Edits to an antibody Fv against LpoB

The antibody Fv covered a surface formed mainly by β-strands and adjoining loops of the penicillin-binding protein activator LpoB from Desulfonatronovibrio. On this face, exposed hydrophobic side chains lay among acidic and basic ones. All structures and binding outcomes were computed predictions rather than measurements.

Target sequence: MKKYFAPLLFIACLFLASCGYNFAGSSPINMPEDKRHLFISQLINPTQEAWLEPYLRSNVRDEFTRRGQVNWVNQDQADALMQIEVIQFRTSDSQTGARDRTVRSTVTLNMEVKIVSASTGEVIWSSGSVSGRSSYFLQTEDRSMPGAYGPEHRKAAQDAADQAITRIADRLGDGF

Starting design: VH: EVQLVESGGGLIQPGGSLRLSCAASGLTLKGDIMSWVRQAPGKGLEWVSVLRPSGSAFYAGSVKGRFTISRDNSKNTLYLQMNSLRAEDTAVYYCARNDHDLPFDVWGQGTTVTVSS VL: DIQMTQSPSSLSASVGDRVTITCRASQSDDDSLNWYQQKPGKAPKLLIYAASTLQSGVPSRFSGSGSGTDFTLTISSLQPEDFATYYCQQDDFSLQATFGPGTKVDIK

The predicted pose of the binder on its target:
């Protein structure tokens, strides 16, 4: 009986660690009552990934809606404006082990969300710079031309974006 | 084809001001992360300031409060306003671009600022 | 703030030599380290980004390796045009770039 308590506790701790962003991602958005009508007024995407802008607009809206205390409205009805900036979007490769032909590709997305008062134009909250990361594996010979990435890359980029969005929403849940 | 050209350097007394310019061709500054990096005579590279596409600006501690980075999108030109200049600001000043996935991939040739009595 | 060191600060080498330069960062970042070459009177030139990826047009005799806090630039067979100062630089995508102090490679 007692010899199984330590393994179960250890497994529970590992589960909590592996679900850390989900654990934090359950927190409600803590918006002031007079700032609950939002509009995304700006999204800056300097990358070559045209799909990223509609993805971010959709997933930021969905995440903030899911957490509550947010109503998405037209700009003329908004109490607060959201500005989204993609700061960096990088992919790096490393080989796993010596002489291994497997490449680990890691996508890092760095972004910032600001909330601006619609009436004053002042920044009332900023997430600061937040990163998301995701990795995938492929064989060295499966890699196509430089800058030409397959569907695994886009999936990893989406996962990195979702991680960053979750972390931003968590920071807003900590309060204005 | 992508080119950055700095200008506005010169000899100035301590406490003086200078405005550096970086004219860009073959790229649009509005969409790029643009930086100033300096190099004192016989010394290494020192990052000075960065301007993001959003207009957010950041500075090294040694220049914060004295230097202001800006751009004029209609002229496709980056600026560095340098006030309250000190002898230790003597350097070659480079402007440089970060692509979204390449760090400092394009550099200008630099402009020399000498702060001396 | 990230602190960067490079070793050695200078070295003398002959054409054909294998040259190794190391860079250490005070904080870990798995893939943000970059290498630049600068010749006297010229602007720096990007050689390697993301620790090991060669920039377009850079000869294959250059290679980068490392992770965490320890990184290496290797020139497998030094050529006359490779005599220069080499800088490592760690990206801080929180907006601060940090350069190493440089390693000067001179003719022996």
């Amino acid at each position: 009986m007692k010899k199984y308590f330590a393994p179960l506790l250890f497994i529970a701790c590992l589960f909590l660690a592996s679900c850390g962003y989900n654990f934090a991602g359950s927190s409600p958005i803590n918006m002031p009552e007079d700032k609950r009508h939002l509009f995304i007024s700006q999204l800056i995407n300097p990358t070559q990934e045209a799909w990223l802008e509609p993805y971010l607009r959709s997933n930021v809206r969905d995440e903030f809606t899911r957490r509550g205390q947010v109503n998405w409205v037209n700009q003329d009805q908004a109490d607060a404006l959201m500005q989204i900036e993609v700061i960096q979007f990088r992919t790096s490769d490393s080989q796993t082990g010596a002489r291994d032909r497997t490449v680990r590709s890691t996508v890092t997305l760095n972004m910032e969300v600001k909330i601006v008062s619609a009436s004053t134009g002042e920044v009332i909250w900023s997430s600061g710079s937040v990163s998301g990361r995701s990795s995938y594996f492929l064989q060295t010979e499966d890699r196509s031309m430089p800058g030409a990435y397959g569907p695994e890359h886009r999936k990893a980029a989406q996962d990195a974006a979702d991680q960053a969005i979750t972390r931003i929403a968590d920071r807003l849940g900590d309060g204005f | 084809e992508v080119q950055l050209v700095e200008s506005g350097g010169g000899l100035i007394q301590p406490g003086g001001s200078l405005r550096l310019s970086c004219a860009a061709s073959g790229l649009t500054l509005k969409g790029d992360i643009m930086s100033w990096v300096r190099q004192a005579p016989g010394k290494g590279l020192e990052w000075v300031s960065v301007l993001r596409p959003s207009g957010s600006a950041f500075y090294a501690g040694s220049v914060k409060g004295r230097f202001t980075i800006s751009r004029d999108n209609s002229k496709n030109t980056l600026y560095l306003q340098m006030n309250s200049l000190r002898a230790e600001d003597t350097a070659v000043y480079y402007c440089a671009r970060n692509d979204h996935d390449l760090p400092f991939d394009v550099w200008g040739q630099g402009t020399t600022v000498t702060v001396s009595s | 703030d990230i602190q960067m060191t490079q070793s050695p600060s200078s070295l003398s080498a002959s054409v054909g030599d294998r040259v190794t330069i190391t860079c250490r960062a005070s904080q870990s970042d798995d893939d943000s380290l970059n290498w630049y070459q600068q010749k006297p009177g010229k602007a720096p030139k990007l050689l390697i980004y993301a620790a090991s990826t060669l920039q377009s047009g850079v000869p294959s005799r250059f290679s980068g390796s490392g992770s965490g806090t320890d990184f290496t630039l290797t020139i497998s067979s030094l050529q006359p045009e490779d005599f220069a100062t080499y800088y490592c630089q760690q990206d801080d995508f929180s907006l601060q770039a940090t350069f190493g102090p440089g390693t000067k490679v001179d003719i022996k």

Residues were numbered sequentially along each chain, not by an antibody scheme. The starting design served as the first baseline, and each variant was made from, and compared with, the baseline then current.

Variant 1. Light-chain Asp30Glu/Leu95Met changed an aspartate that grazed target Arg133 and a leucine with no steady target contact. The variant was expected to be a weaker binder and was dropped. It could not be placed reliably on the target, and the sparse original contacts did not explain the loss.

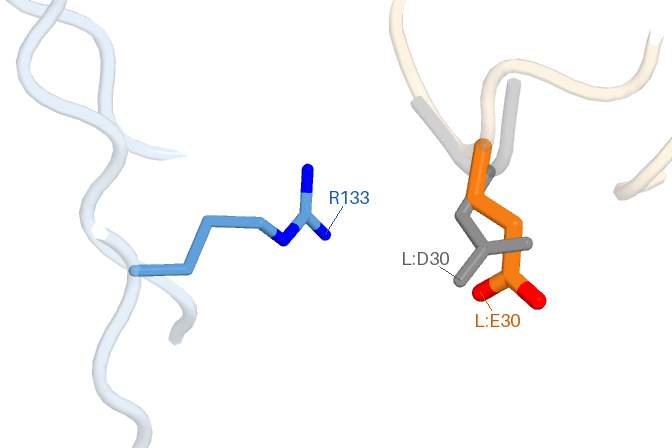
Light-chain Asp30Glu is shown near target Arg133, with the old side chain gray, the new one orange and the target blue. Dashes in these pictures mark polar contacts in a single prediction; the text counts only contacts that most of the models share.

Variant 2. Heavy-chain Pro53Thr accompanied light-chain Asp91Ser/Ser94Gly. The proline had brushed target Ile44 and Glu85, the aspartate had formed a salt bridge with target Arg90, and the serine had grazed target Ser129. A much weaker binder was expected, and the baseline stood. No dependable pose emerged, so no single edit could be blamed.

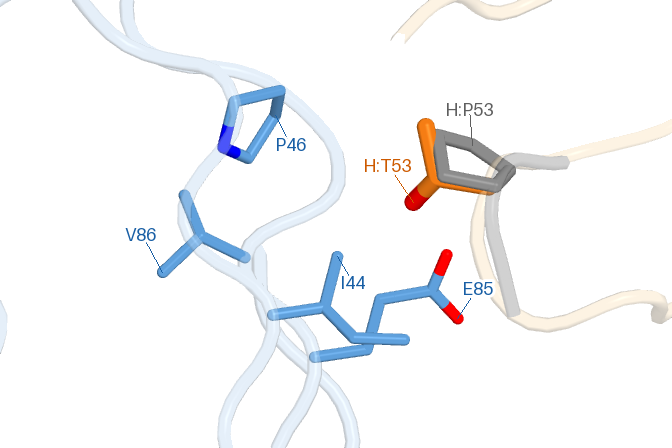
Heavy-chain Pro53Thr is shown with target Ile44, Pro46 and Glu85.

Variant 3. Heavy-chain Ile33Phe/Ser56Gln replaced residues that packed against target Ile87 and hydrogen-bonded to target Lys114, respectively. This variant was expected to bind much more weakly and was discarded. Its placement was uncertain, but the larger side chains may have crowded these sites.

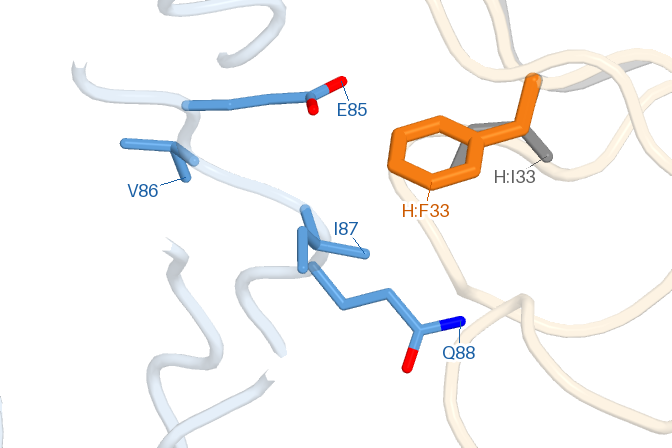
Heavy-chain Ile33Phe is shown with target Glu85, Ile87 and Gln88.

Variant 4. Heavy-chain Arg52Val was paired with light-chain Phe93His. The arginine had lain against target Ile87 and formed salt bridges with target Glu85 and Glu112, while the phenylalanine had covered target Gln88, Thr108 and Asn110. Expected binding was much weaker, leaving the baseline unchanged. No reliable pose was found, plausibly because valine could not pair with the two glutamates.

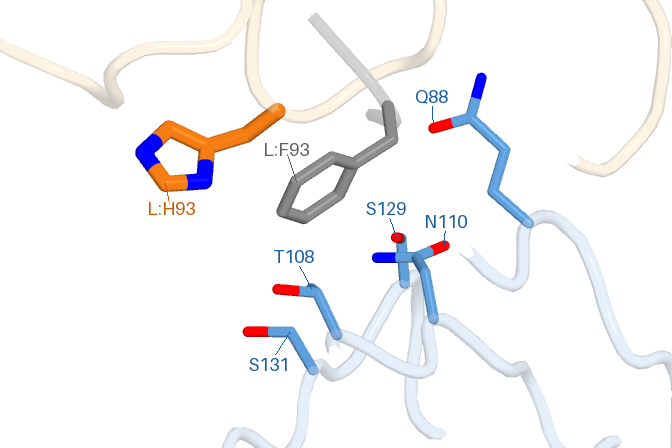
Light-chain Phe93His is shown with target Gln88, Thr108 and Asn110.

Variant 5. Light-chain Asp91Trp/Phe93Ala altered the partner of target Arg90 and the ring over target Gln88, Thr108 and Asn110. The result, expected to be a much weaker binder, was set aside. Without a trustworthy pose, the effects of adding one ring and removing another could not be separated.

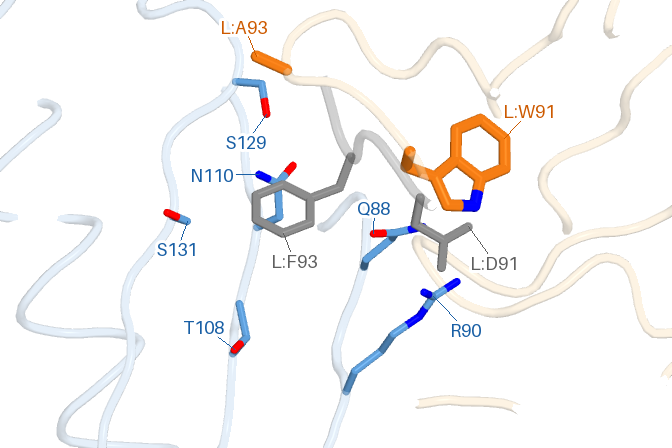
Light-chain Asp91Trp/Phe93Ala is shown with target Gln88, Arg90 and Asn110.

Variant 6. Heavy-chain Pro53Ile and light-chain Phe93Pro changed the proline skimming target Ile44 and Glu85 and the same phenylalanine, whose backbone also hydrogen-bonded to target Ser129. The variant was expected to be a stronger binder and became the baseline. The new isoleucine packed against target Ile44 and Pro46, while the new proline kept the backbone bond but lacked the ring's packing. Better coverage of the hydrophobic patch may have contributed, although neither edit was tested alone.

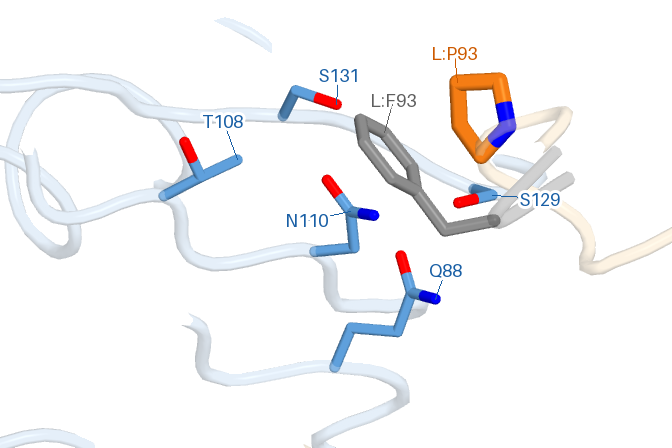
Light-chain Phe93Pro is shown with target Gln88, Asn110 and Ser129.

Variant 7. Heavy-chain Asp99Ser and light-chain Leu95Met replaced an aspartate without steady contact and a leucine that now rested on target Ile87 and Gln88. Stronger binding was expected, and both edits were kept. The serine grazed target Arg90, while the methionine and heavy-chain Ile33 packed against target Ile87, the latter a regained contact. An improved fit around that hydrophobic residue was one possible reason.

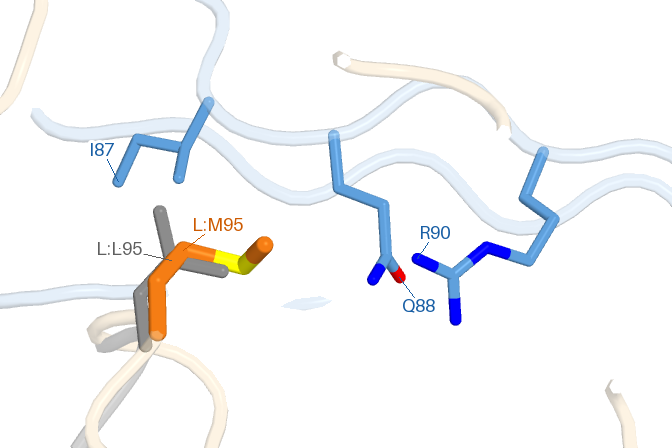
Light-chain Leu95Met is shown with target Ile87, Gln88 and Arg90.

Variant 8. Heavy-chain Leu102Ile and light-chain Asp91Leu changed two neighbors of target Arg90: the leucine had brushed it, and the aspartate had formed a salt bridge with it. Together they gave what was expected to be a stronger binder, the new baseline. The isoleucine made no steady contact, the new leucine grazed target Gln88, and light-chain Asp30 lost its packing against target Arg133. Heavy-chain Asp101, however, settled against target Arg90, perhaps compensating for the lost bridge.

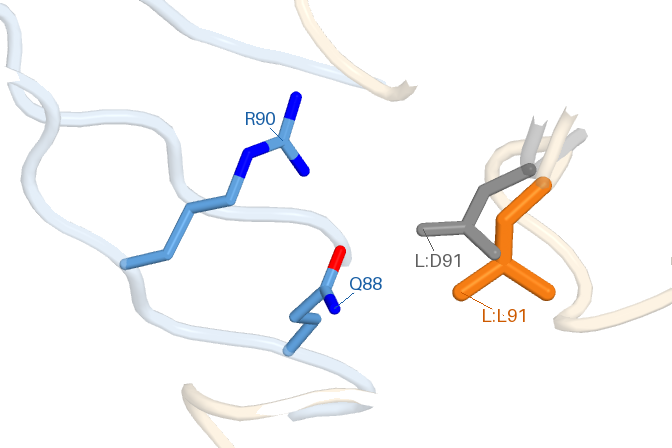
Light-chain Asp91Leu is shown with target Gln88 and Arg90.

Variant 9. Heavy-chain Ser56Thr joined light-chain Asp30Glu/Ser32Gly. The heavy-chain serine had hydrogen-bonded to target Lys114, and both light-chain residues had lightly touched target Arg90. Expected binding was about the same, so the baseline stayed. Threonine preserved the hydrogen bond, glutamate found no steady partner, and light-chain Tyr49 came against target Arg90, apparently with little net effect.

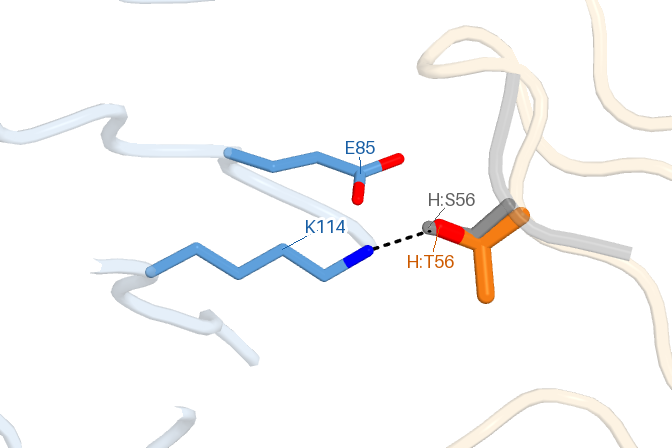
Heavy-chain Ser56Thr is shown with target Glu85 and Lys114.

Variant 10. Heavy-chain Arg52Tyr and light-chain Leu91Gly replaced the arginine bridging target Glu85 and Glu112 and the leucine grazing target Gln88. A much weaker binder was expected, and neither edit was retained. The pose was unresolved. Tyrosine offered packing surface but no positive charge, probably a poor exchange beside two glutamates.

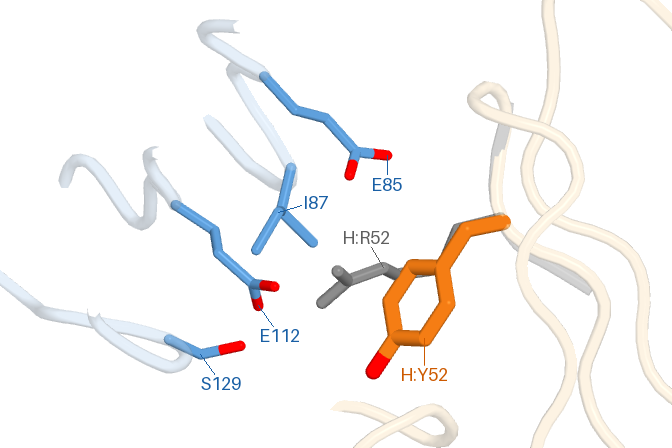
Heavy-chain Arg52Tyr is shown with target Glu85, Ile87 and Glu112.

Variant 11. Heavy-chain Ser56Thr/Asn98Ser came with light-chain Asp30Glu. The old serine had bonded to target Lys114, the asparagine had lacked steady contact, and the aspartate had skimmed target Arg90. This combination was expected to be a stronger binder and became the baseline. Threonine kept the hydrogen bond, while glutamate lay against target Ser131 and formed a salt bridge with target Arg167. Its longer reach may have helped, but the same edit made no such bridge in variant 9, suggesting dependence on the accompanying edits.

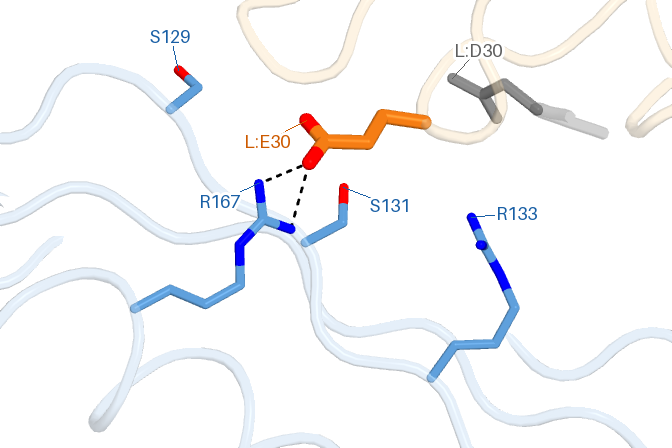
Light-chain Asp30Glu is shown with target Ser131, Arg133 and Arg167.

Variant 12. Heavy-chain Ile33Leu/Ile53Ala and light-chain Glu30Asn altered the partners of target Ile87, Ile44 and Pro46, and Ser131 and Arg167, respectively. The variant was expected to be a weaker binder and was dropped. All three new residues made only glancing contacts, and several other light-chain contacts disappeared. Reduced hydrophobic packing and the missing salt bridge were both plausible causes.

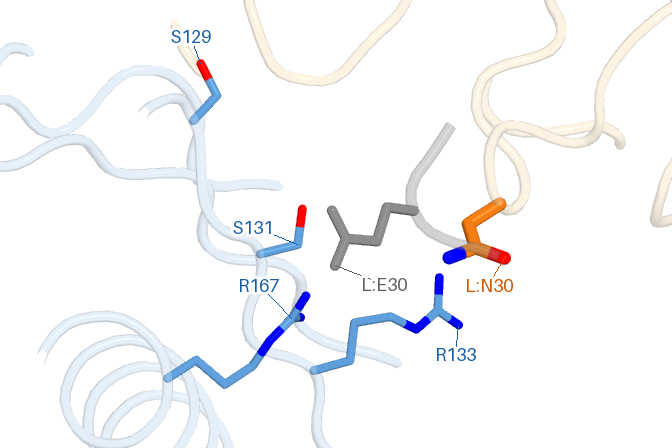
Light-chain Glu30Asn is shown with target Ser131, Arg133 and Arg167.

Variant 13. Heavy-chain Arg52Asn/Asp101Glu and light-chain Pro93Arg changed the arginine paired with target Glu85 and Glu112, the aspartate against target Arg90, and the proline now against target Asn110. Much weaker binding was expected, so the baseline held. No reliable pose was obtained. Losing the heavy-chain arginine was again a likely factor, although the other edits could have contributed.

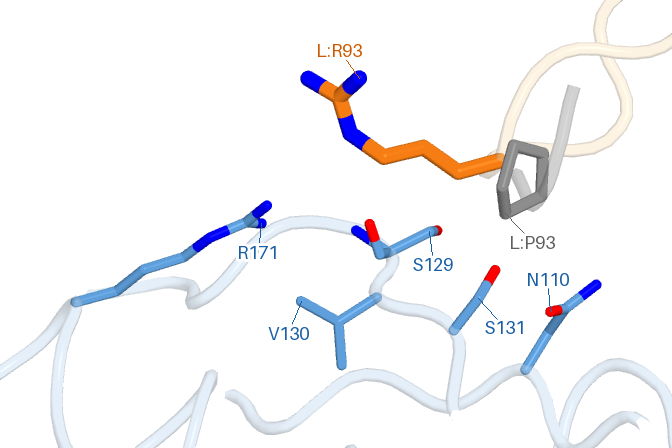
Light-chain Pro93Arg is shown with target Asn110, Ser129 and Arg171.

Variant 14. Heavy-chain Gly31Ser/Ser54Tyr accompanied light-chain Ser94Gln. Heavy-chain Ser54 had hydrogen-bonded to target Glu85 through both backbone and side chain, while the glycine and the light-chain serine had grazed target Pro46 and Ser129, respectively. Expected to be a much weaker binder, the variant was discarded. Tyrosine bonded to target Gln42 and Gln83 instead, glutamine packed against target Ser129, and heavy-chain Arg52 lost its packing against target Glu85. The new contacts apparently did not make up for the disturbance around that glutamate.

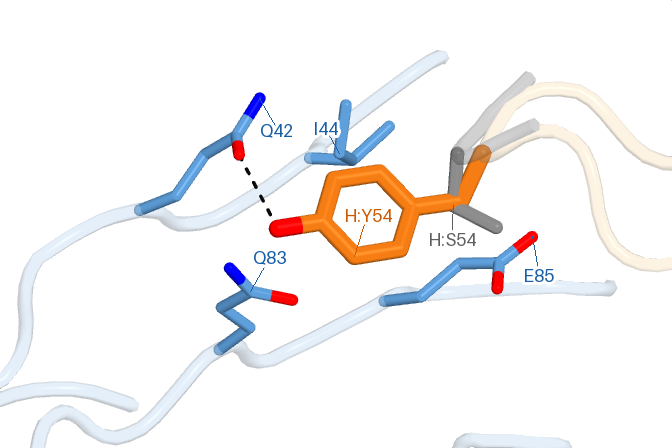
Heavy-chain Ser54Tyr is shown with target Gln42, Gln83 and Glu85.

Variant 15. Heavy-chain Ile53Pro/Asp101Arg and light-chain Met95Phe replaced the isoleucine on target Ile44 and Pro46, the aspartate on target Arg90, and the methionine on target Ile87 and Gln88. The expectation was a much weaker binder, and the baseline remained. The pose was uncertain, but lost hydrophobic packing and repulsion from target Arg90 were possible explanations.

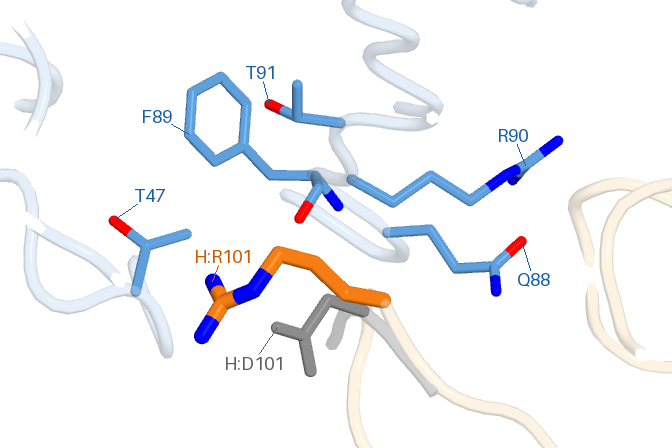
Heavy-chain Asp101Arg is shown with target Thr47, Phe89 and Arg90.

Variant 16. Heavy-chain Ser54Tyr was combined with light-chain Ser32Tyr/Ser94Gly. The first serine had bonded to target Glu85, and the others had brushed target Arg90 and Ser129. The variant was expected to bind much more weakly and was not kept. The heavy-chain tyrosine again bonded to target Gln42 and Gln83, and the light-chain tyrosine lay against target Arg90. As in variant 14, lost hydrogen bonds and packing at target Glu85 were the likely cost.

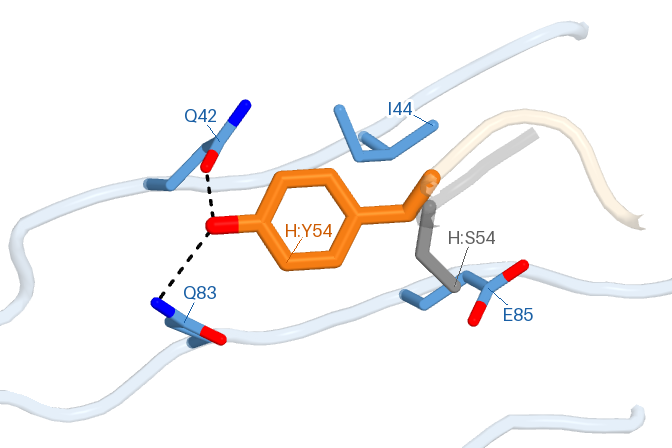
Heavy-chain Ser54Tyr is shown with target Gln42, Ile44, Gln83 and Glu85.

Variant 17. Heavy-chain Ile33His/Arg52Gly changed two residues resting on target Ile87, the arginine also bridging target Glu85 and Glu112. A much weaker binder was expected, and the baseline was retained. The variant had no dependable pose, like every variant lacking this arginine, which suggested an anchoring role, although it was never edited alone.

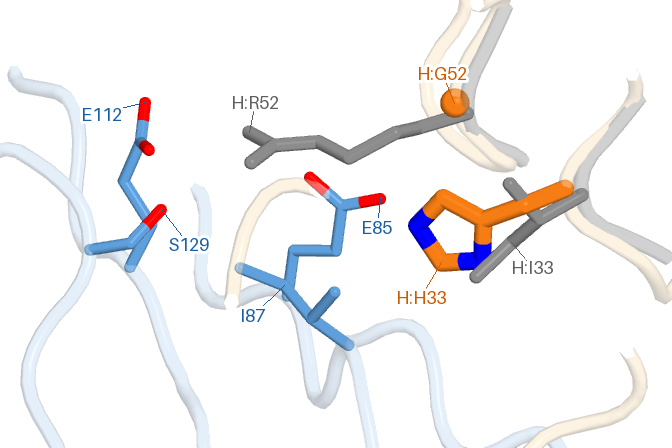
Heavy-chain Ile33His/Arg52Gly is shown with target Glu85, Ile87 and Glu112.

The best design was variant 11, expected to be a much stronger binder than the starting design, with a confidently predicted interface. It carried heavy-chain Pro53Ile/Ser56Thr/Asn98Ser/Asp99Ser/Leu102Ile and light-chain Asp30Glu/Asp91Leu/Phe93Pro/Leu95Met.

Final design: VH: EVQLVESGGGLIQPGGSLRLSCAASGLTLKGDIMSWVRQAPGKGLEWVSVLRISGTAFYAGSVKGRFTISRDNSKNTLYLQMNSLRAEDTAVYYCARSSHDIPFDVWGQGTTVTVSS VL: DIQMTQSPSSLSASVGDRVTITCRASQSDEDSLNWYQQKPGKAPKLLIYAASTLQSGVPSRFSGSGSGTDFTLTISSLQPEDFATYYCQQLDPSMQATFGPGTKVDIK

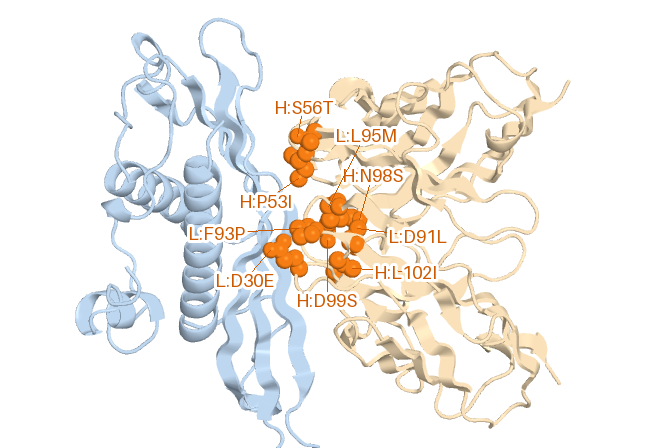
The final complex is shown with the target pale blue, the binder pale orange and side chains differing from the start as orange spheres.

Because edits always came in groups, preferences at single positions remained inferences. In the heavy chain, the predictions favored a positive Arg52 at target Glu85 and Glu112, a small hydrogen-bonding Ser54 at target Glu85, and serine or threonine at position 56 for target Lys114. They also favored isoleucine at heavy-chain positions 33 and 53, covering target Ile87, Ile44 and Pro46, and an acidic heavy-chain Asp101 beside target Arg90. Heavy-chain His100, never edited, supplied a backbone hydrogen bond to target Phe89.

In the light chain, the favored design had an acidic Glu30 reaching target Arg167, a compact Pro93 against target Asn110 and a flexible, hydrophobic Met95 over target Ile87 and Gln88. Neither the salt bridge from light-chain position 91 nor the ring at 93 was indispensable. The predictions argued most consistently against removing heavy-chain Arg52 or putting a bulky tyrosine at heavy-chain position 54, and more tentatively against rings at heavy-chain position 33 or a positive charge facing target Arg90.